# Mutations in a nanobody directed at a Streptomyces ANTAR domain-containing protein

The nanobody covered a mostly helical, largely nonpolar surface of an ANTAR domain-containing protein from Streptomyces umbrinus. This surface included the end of one helix, the loop following it and one face of the C-terminal helix. All structures and binding effects described here were computed, and none was measured.

Target sequence: MPSREAQQLRRAMKSRPTIDMARGILMTACSCNPDDAWELLVAVSQNSNTKLHEVAEAVVATTTRQEPMPKKFQQHLATALAAGRRD

Starting nanobody (VHH) sequence: QVQLVESGGGLVQVGGSLRLSCVVSGSVSNLPVMGWYRQAPGKRREMVADIYLIGVEVYAGSVKGRFTISRDNAKKTSYLQMNNVKPEDTGVYYCRLKTGGIYWGQGTQVTVSS

Computed backbone of the complex, before any changes:
Amino acid sequence: MPSREAQQLRRAMKSRPTIDMARGILMTACSCNPDDAWELLVAVSQNSNTKLHEVAEAVVATTTRQEPMPKKFQQHLATALAAGRRD
Amino acid sequence: QVQLVESGGGLVQVGGSLRLSCVVSGSVSNLPVMGWYRQAPGKRREMVADIYLIGVEVYAGSVKGRFTISRDNAKKTSYLQMNNVKPEDTGVYYCRLKTGGIYWGQGTQVTVSS
């Protein structure tokens, strides 16, 4: 039978792709590098008191289901983008 | 080659409204960040609004609640709806695209008169 470790690894591999997809989406949608995309996700997660995975799911949903992000995520992302734009 | 063409500028009375459009053309695969900047005489060019492909909008504090940026991805167009305009909104408005590089339009004059 498949081991408990194999099932846990499969779940961990699944949750990591969501975060990595969200980073890729942000790199493209915000014209930024991978580190910037990570910082954006972390900023939204920290400032909204929301798990990184949930923020990443919302970002991915903008592409896969064309759902707008929750307003609070949009606001925190806008703040983070404005701060990074300080030219 | 990427080209940005603004339209919709002109004379507007204080408290009035004006809508600017920017059409992007050329060899560009997507439009990650479209924006509007402005420059008044004797001042630096300043950000007015940015709209991101992901749908996030960022505004300068001086225009929040009065201006709205939007985009039509199928037409490769961004819009700046300017409401309740003030004399300090007078200037040349430039469309901006950030996609690997930064591209600017030629600018369109907006003049707010009393």
């Amino acid at each position: 039978m498949p081991s408990r470790e194999a099932q846990q690894l499969r779940r961990a591999m699944k949750s990591r792709p969501t975060i990595d997809m969200a980073r890729g989406i942000l790199m493209t949608a915000c014209s930024c590098n991978p580190d910037d995309a990570w910082e954006l996700l972390v900023a939204v997660s920290q400032n909204s008191n929301t798990k990184l995975h949930e923020v990443a799911e919302a970002v991915v949903a903008t592409t896969t289901r064309q759902e707008p992000m929750p307003k609070k995520f949009q606001q925190h992302l806008a703040t983070a983008l404005a701060a990074g734009r300080r030219d | 080659q990427v080209q940005l063409v603004e339209s919709g500028g002109g004379l507007v009375q204080v408290g009035g409204s004006l809508r600017l459009s920017c059409v992007v053309s050329g060899s560009v695969s997507n439009l990650p960040v479209m924006g509007w900047y402005r420059q008044a005489p004797g001042k630096r060019r300043e950000m007015v609004a940015d709209i991101y492909l992901i749908g996030v909008e960022v505004y300068a504090g001086s225009v929040k609640g009065r201006f709205t940026i939007s985009r039509d991805n199928a037409k490769k167009t961004s819009y700046l709806q300017m409401n309740n305009v003030k004399p300090e909104d007078t200037g040349v408005y430039y469309c901006r695209l950030k996609t690997g590089g930064i591209y600017w339009g030629q600018g369109t004059q907006v003049t707010v008169s009393s």

Numbering is sequential along each chain and follows no antibody scheme. In the starting model, binder CDR1 lay against target Cys30 and Ser31, and CDR3 also touched Ser31. Binder CDR2 stretched across target Ala29, Thr62, Met69 and the C-terminal helix, where binder Asp50 formed a salt bridge with target Arg85. Every mutation below was in the binder, and each trial was compared with the parent sequence, the best design at that point.

## 1. p.Tyr52Ile/p.Val58Leu

With p.Tyr52Ile/p.Val58Leu, predicted binding was far weaker. In CDR2, Tyr52 had rested on target Cys30 and Leu81, and Val58 on target Ala78 and Ala82. The variant could not be placed reliably on the target, and this trial alone could not separate the two mutations.

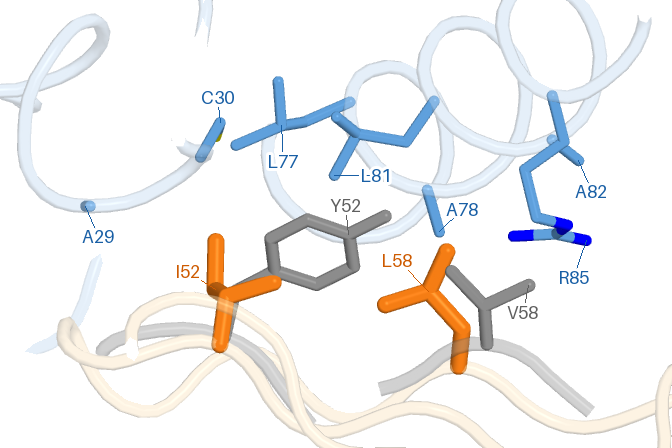
Binder p.Tyr52Ile/p.Val58Leu near target Cys30, Ala78, Leu81 and Ala82, with old side chains in gray, new ones in orange and target residues in blue. These views use one predicted model apiece and draw its polar contacts as dashes; a bond that most other predictions lack is treated as absent in the text.

## 2. p.Tyr52Ile/p.Leu53Gln

The modelled interface improved with p.Tyr52Ile/p.Leu53Gln. Ile52 kept the contact with target Leu81 but gave up Cys30, while Gln53 lay against target Ala29 as leucine had. Neighbouring binder Ile54 shifted from target Met69 to Ala29. The smaller residue at 52 may have let CDR2 settle differently, although neither mutation was isolated. This variant became the parent sequence.

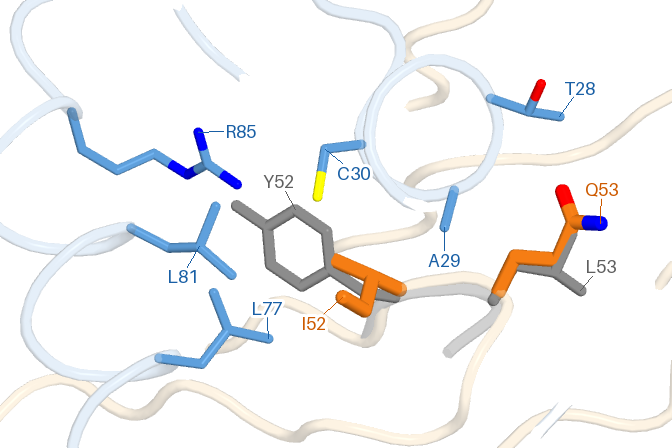
Binder p.Tyr52Ile/p.Leu53Gln beside target Ala29, Cys30 and Leu81.

## 3. p.Ile54Val/p.Gly100Pro

Under p.Ile54Val/p.Gly100Pro, the modelled interface deteriorated sharply, leaving no dependable placement. CDR2 Ile54 had touched target Ala29 and Thr62, and the backbone of CDR3 Gly100 had hydrogen-bonded to target Ser31. Valine has less reach, and proline restricts the backbone and lacks an amide hydrogen, so either could have contributed.

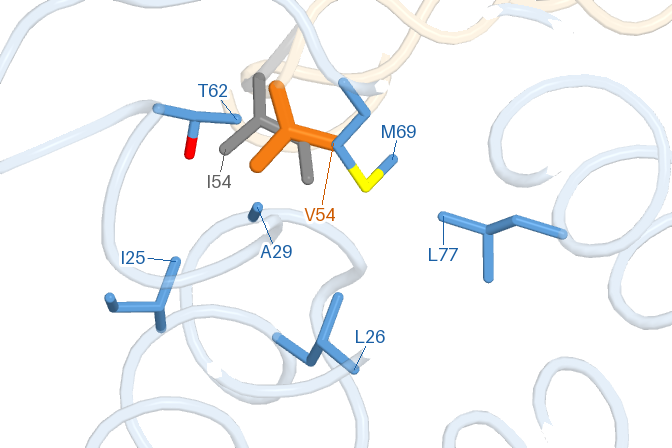
Binder p.Ile54Val with target Ala29, Thr62 and Met69.

## 4. p.Val33Ile

The single mutation p.Val33Ile weakened predicted binding. In CDR1, Ile33 retained valine's contact with target Cys30 and also reached Arg85, but the hydrogen bond from binder Gly100 to target Ser31 disappeared. One extra carbon may have been enough to displace the adjacent CDR3.

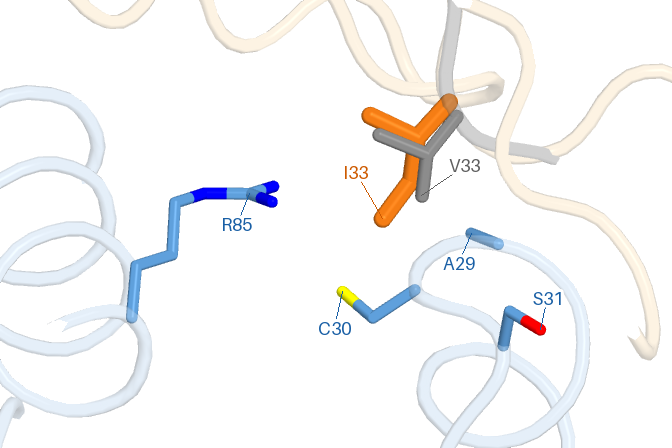
Binder p.Val33Ile near target Cys30, Ser31 and Arg85.

## 5. p.Ile52Tyr/p.Ile102Arg

Predicted binding was weaker for p.Ile52Tyr/p.Ile102Arg. Tyr52 regained target Cys30, and CDR3 Arg102 formed a salt bridge with target Asp87, where isoleucine had made no lasting contact. Binder Tyr37 also hydrogen-bonded to Asp87, and Met47 met target Arg85. However, binder Ile54 traded target Ala29 for Met69, Val56 lost target Gln74, and Val58 lost target Leu81. The peripheral gains apparently did not offset the altered CDR2 packing.

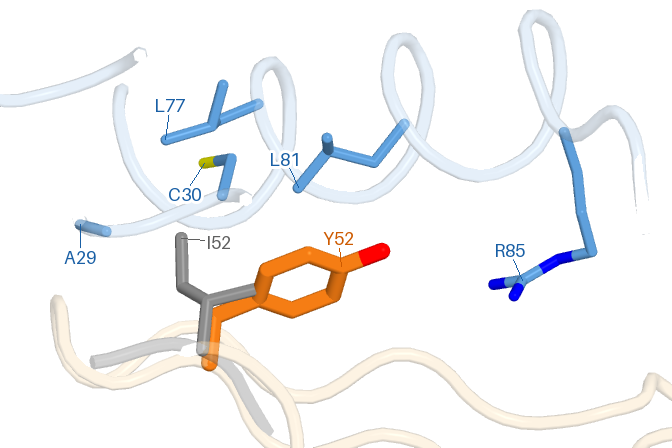
Binder p.Ile52Tyr with target Cys30 and Leu81.

## 6. p.Val58Leu

On its own, p.Val58Leu made predicted binding much weaker. Val58 had fitted against target Ala78, Leu81 and Ala82, whereas the leucine variant found no reliable binding position. Alanines allow close approach to a helix, so a longer side chain probably did not fit. The same problem could account for trial 1.

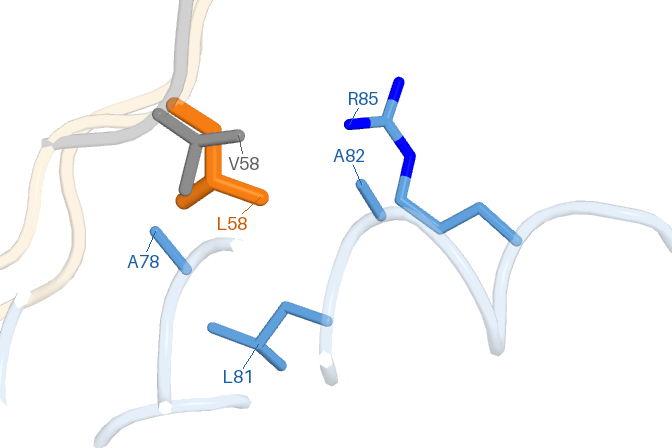
Binder p.Val58Leu facing target Ala78, Leu81 and Ala82.

## 7. p.Asn30Gln/p.Ile52Tyr

The pair p.Asn30Gln/p.Ile52Tyr caused the modelled interface to deteriorate. CDR1 Asn30 had grazed target Thr28, and the longer Gln30 made no persistent contact. Tyr52 again added target Cys30, and binder Ile54 regained target Met69. Together with trial 5, this suggested a preference for isoleucine at 52, though both trials included a second mutation.

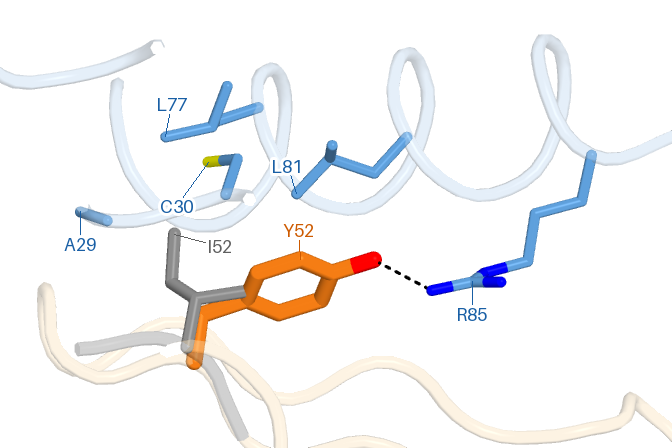
Binder p.Ile52Tyr alongside target Ala29, Cys30 and Leu81.

## 8. p.Pro32Ile/p.Val56Ile

For p.Pro32Ile/p.Val56Ile, predicted binding was far weaker and the arrangement of the complex uncertain. CDR1 Pro32 had lain against target Ala29 and Ser31, and CDR2 Val56 against target Gln74 and Ala78. Both mutations added bulk where the chains already met, which may have crowded the interface.

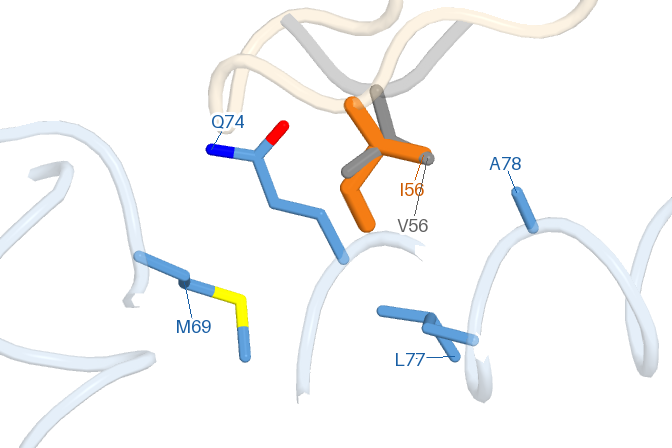
Binder p.Val56Ile near target Gln74, Leu77 and Ala78.

## 9. p.Ile54Gly/p.Gly100Ile

The modelled interface deteriorated severely with p.Ile54Gly/p.Gly100Ile, and no trustworthy complex emerged. Glycine at 54 removed the side chain that had covered target Ala29 and Thr62. Isoleucine at 100 put a branched group where the backbone had bonded to target Ser31. As in trial 3, the two effects could not be separated.

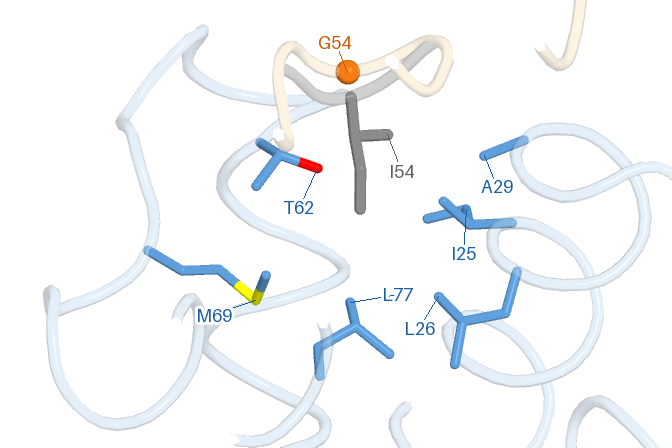
Binder p.Ile54Gly, laid onto the parent's pose, with target Ala29, Thr62 and Met69.

## 10. p.Ile54Leu/p.Val56Ile

Combining p.Ile54Leu/p.Val56Ile gave weaker predicted binding. Leu54 kept target Ala29 but lost Thr62, while Ile56 added target Met69 to its contacts with Gln74 and Ala78. Both residues remained hydrophobic, suggesting that shape mattered here. Because Ile56 still permitted a defined complex, Ile32 was the likelier source of disruption in trial 8.

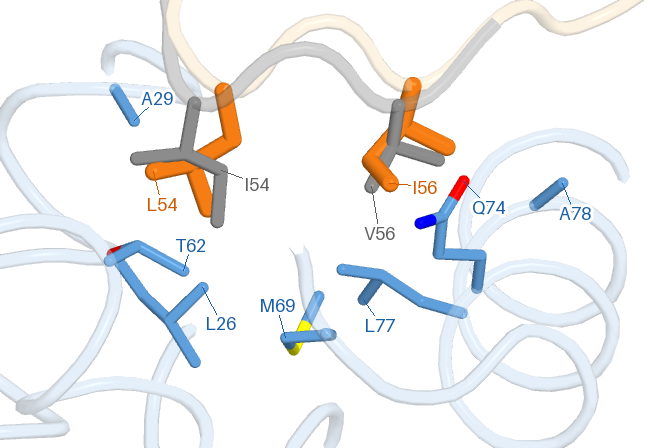
Binder p.Ile54Leu/p.Val56Ile among target Ala29, Thr62, Met69, Gln74 and Ala78.

## 11. p.Ile54Leu/p.Arg96Gly

With p.Ile54Leu/p.Arg96Gly, the modelled interface deteriorated. This time Leu54 preserved the contacts with both target Ala29 and Thr62. Gly96, at the base of CDR3, removed a positive charge near target Arg85 and made no stable contact itself. Less repulsion might have been expected to help, so the contacts did not explain the result.

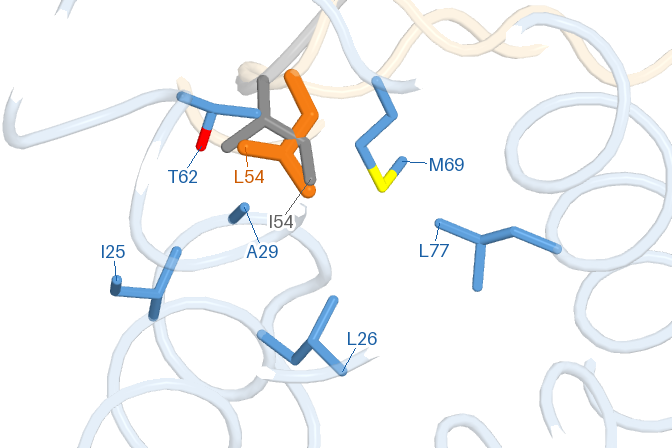
Binder p.Ile54Leu beside target Ala29 and Thr62.

## 12. p.Lys98Leu

Predicted binding weakened after p.Lys98Leu. CDR3 Lys98 had touched target Ser31 while carrying a like charge near target Arg85. Leucine kept the contact and removed the charge, yet brought no benefit. A flexible side chain with a polar tip may have been better suited to this edge of the site.

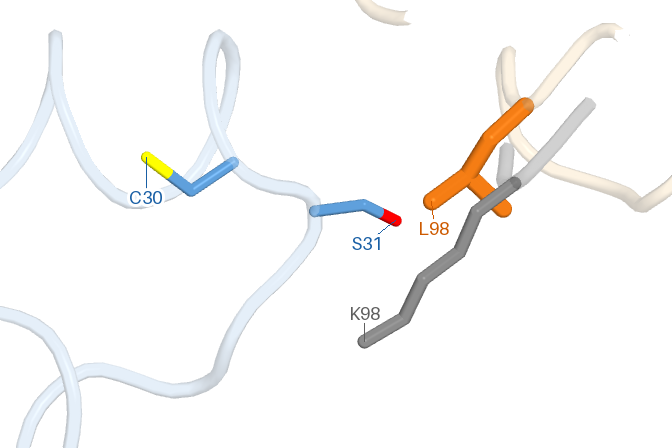
Binder p.Lys98Leu next to target Cys30 and Ser31.

## 13. p.Arg96Gly

Introduced alone, p.Arg96Gly left predicted binding much weaker, with no credible placement on the target. Arg96 had only an apparently unfavourable proximity to target Arg85, so its value may have lain in supporting the binder's own structure. The contacts did not explain why the loss was milder alongside Leu54 in trial 11.

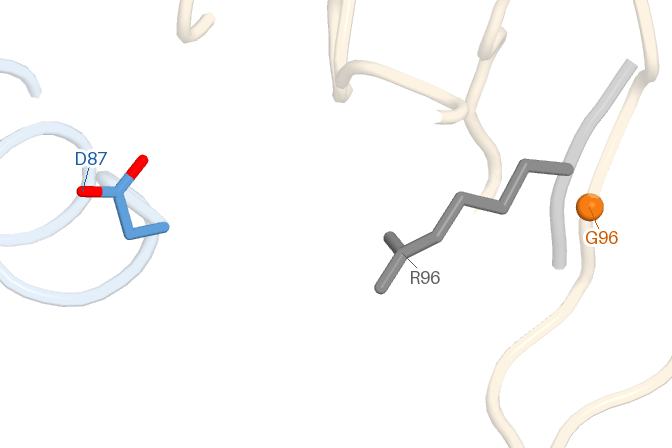
Binder p.Arg96Gly with target Asp87.

## 14. p.Pro32Gly

The mutation p.Pro32Gly strengthened predicted binding. Proline had pressed against target Ala29 and Ser31, whereas glycine only brushed Thr28 and Ala29. Removing the ring may have relieved crowding or freed the CDR1 backbone, consistent with the poor result for the Ile32 variant in trial 8. Gly32 was carried forward in the parent sequence.

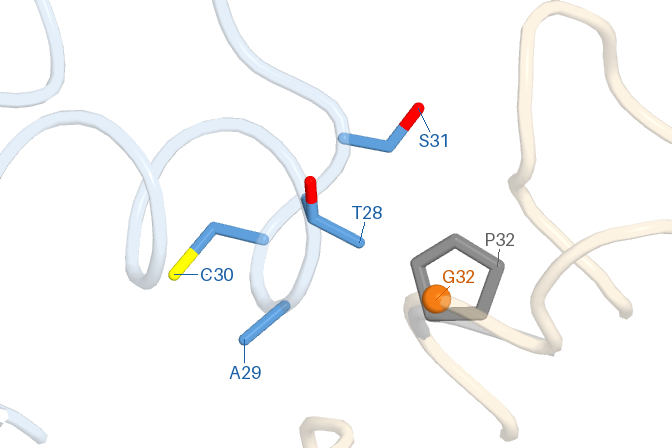
Binder p.Pro32Gly near target Thr28, Ala29 and Ser31.

## 15. p.Asn30Gly/p.Val33Thr

A steep deterioration of the modelled interface followed p.Asn30Gly/p.Val33Thr, and the binder could not be positioned reliably. Asn30 now lay against target Thr28, and Val33 against target Cys30. Glycine removed the first side chain, while threonine put a hydroxyl into a nonpolar contact. Either could have loosened CDR1.

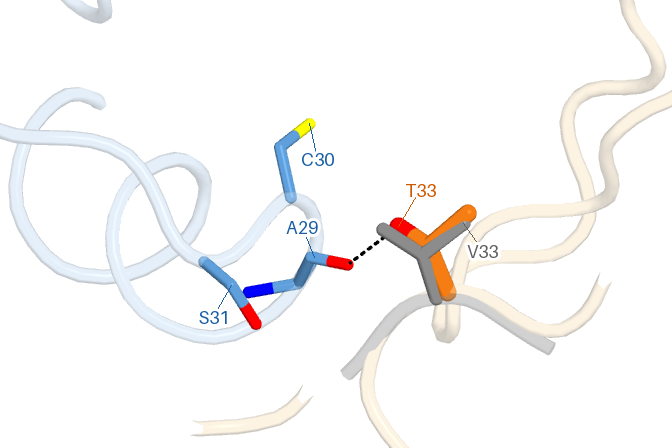
Binder p.Val33Thr with target Ala29, Cys30 and Ser31.

## 16. p.Val33Phe/p.Lys98Leu

Predicted binding was far weaker with p.Val33Phe/p.Lys98Leu, which yielded no well-defined complex. Val33 and Lys98 had contacted target Cys30 and Ser31, respectively. Leu98 alone had been less damaging in an earlier parent, and even isoleucine had been unfavourable at 33, so crowding by the phenyl ring was a plausible cause.

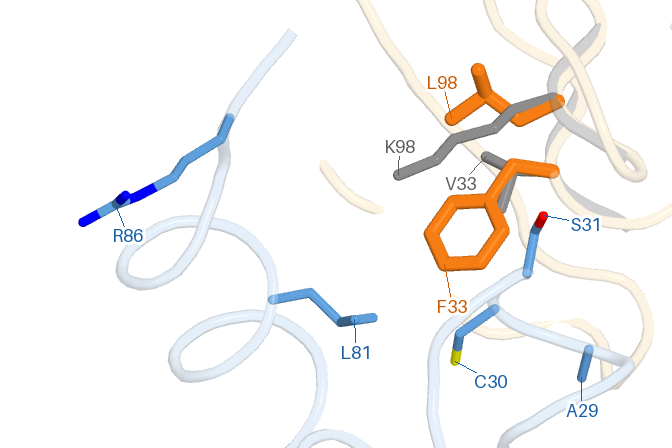
Binder p.Val33Phe/p.Lys98Leu, laid onto the parent's pose, near target Cys30, Ser31 and Leu81.

## 17. p.Leu31Ile/p.Thr99Gly

With p.Leu31Ile/p.Thr99Gly, predicted binding became stronger. CDR1 position 31 made no consistent target contact before or after, and CDR3 position 99 still only skimmed target Ser31. However, Ser31 gained hydrogen bonds with binder Asn30 and the Lys98 backbone, while losing the one with Gly100. The mutations probably acted through loop shape, and their individual contributions were unresolved. Both entered the parent sequence.

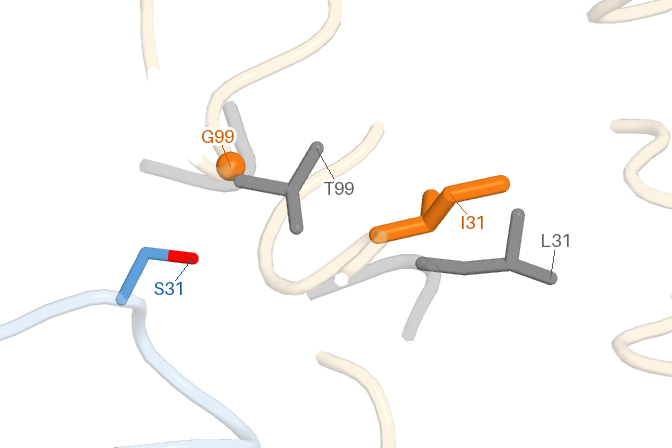
Binder p.Leu31Ile/p.Thr99Gly with target Ser31.

## 18. p.Gly99Tyr

After p.Gly99Tyr, the modelled interface deteriorated greatly. Like glycine, tyrosine made only marginal contact with target Ser31, but binder Asn30 lost its hydrogen bonds to both Ser31 and the backbone of target Thr28. A large residue in CDR3 thus appeared to disturb how CDR1 met the target.

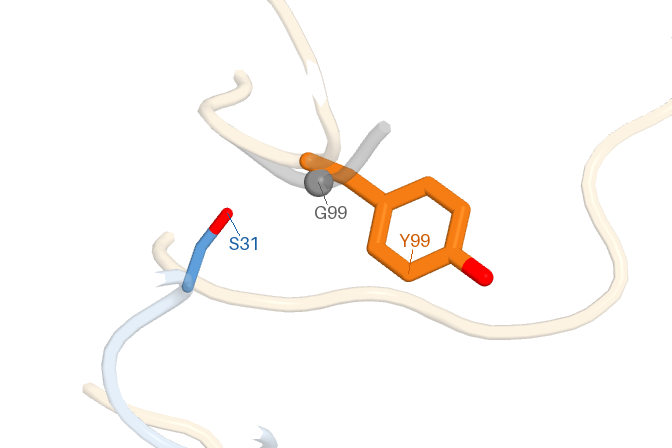
Binder p.Gly99Tyr beside target Ser31.

## 19. p.Asp50Trp/p.Gly100Ser

Predicted binding was essentially unchanged by p.Asp50Trp/p.Gly100Ser. In CDR2, Trp50 exchanged the salt bridge with target Arg85 for packing against Leu81 and Arg85, and position 100 remained without a steady contact. Binder Tyr37 gained target Asp87, while Asn30 lost its bond to target Ser31 and Met47 lost target Arg85. Gains and losses seemed to balance, and the parent sequence was retained.

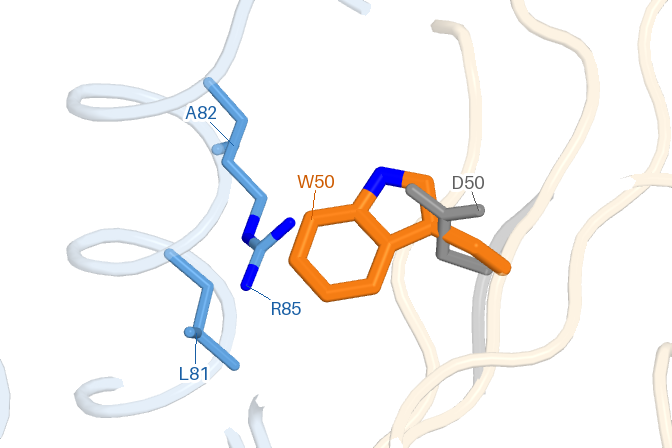
Binder p.Asp50Trp facing target Leu81, Ala82 and Arg85.

## Final design and the target's preferences

The best design came from trial 17 and carried p.Leu31Ile/p.Pro32Gly/p.Tyr52Ile/p.Leu53Gln/p.Thr99Gly. Its interface was modelled with confidence, and its predicted binding was far stronger than that of the starting nanobody.

Final sequence: QVQLVESGGGLVQVGGSLRLSCVVSGSVSNIGVMGWYRQAPGKRREMVADIIQIGVEVYAGSVKGRFTISRDNAKKTSYLQMNNVKPEDTGVYYCRLKGGGIYWGQGTQVTVSS

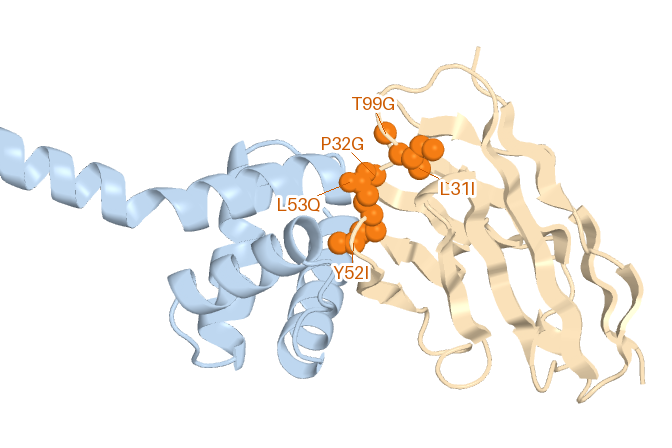
The final complex, with the target in pale blue, the binder in pale orange and side chains that differ from the start as orange spheres.

The predictions favoured compact, branched hydrophobic side chains across the centre of the site. Binder Val33 covered target Cys30, Ile52 met target Ala29, Cys30 and Leu81, and Ile54 spanned target Ala29 and Thr62. Binder Val56 and Val58 followed the target helix from Gln74 to Ala82.

At the end of the target's Thr28 to Cys30 helical stretch, the predictions favoured hydrogen bonds. Binder Asn30 bonded to the target's Thr28 backbone and Ser31, the Gln53 backbone to that of target Ala29, and the Lys98 backbone to target Ser31. Glycines at binder positions 32 and 99 probably made room for this arrangement. Target Arg85 was served by binder Asp50 and Met47, although a Trp50 variant fared similarly.

The changes to avoid, according to the predictions, were added bulk at binder positions 33, 58 and 99, and the replacement of Arg96 with glycine or Lys98 with leucine, despite their charge near target Arg85. Every variant that altered Ile54 or Val56 also fared worse, though always with a second mutation.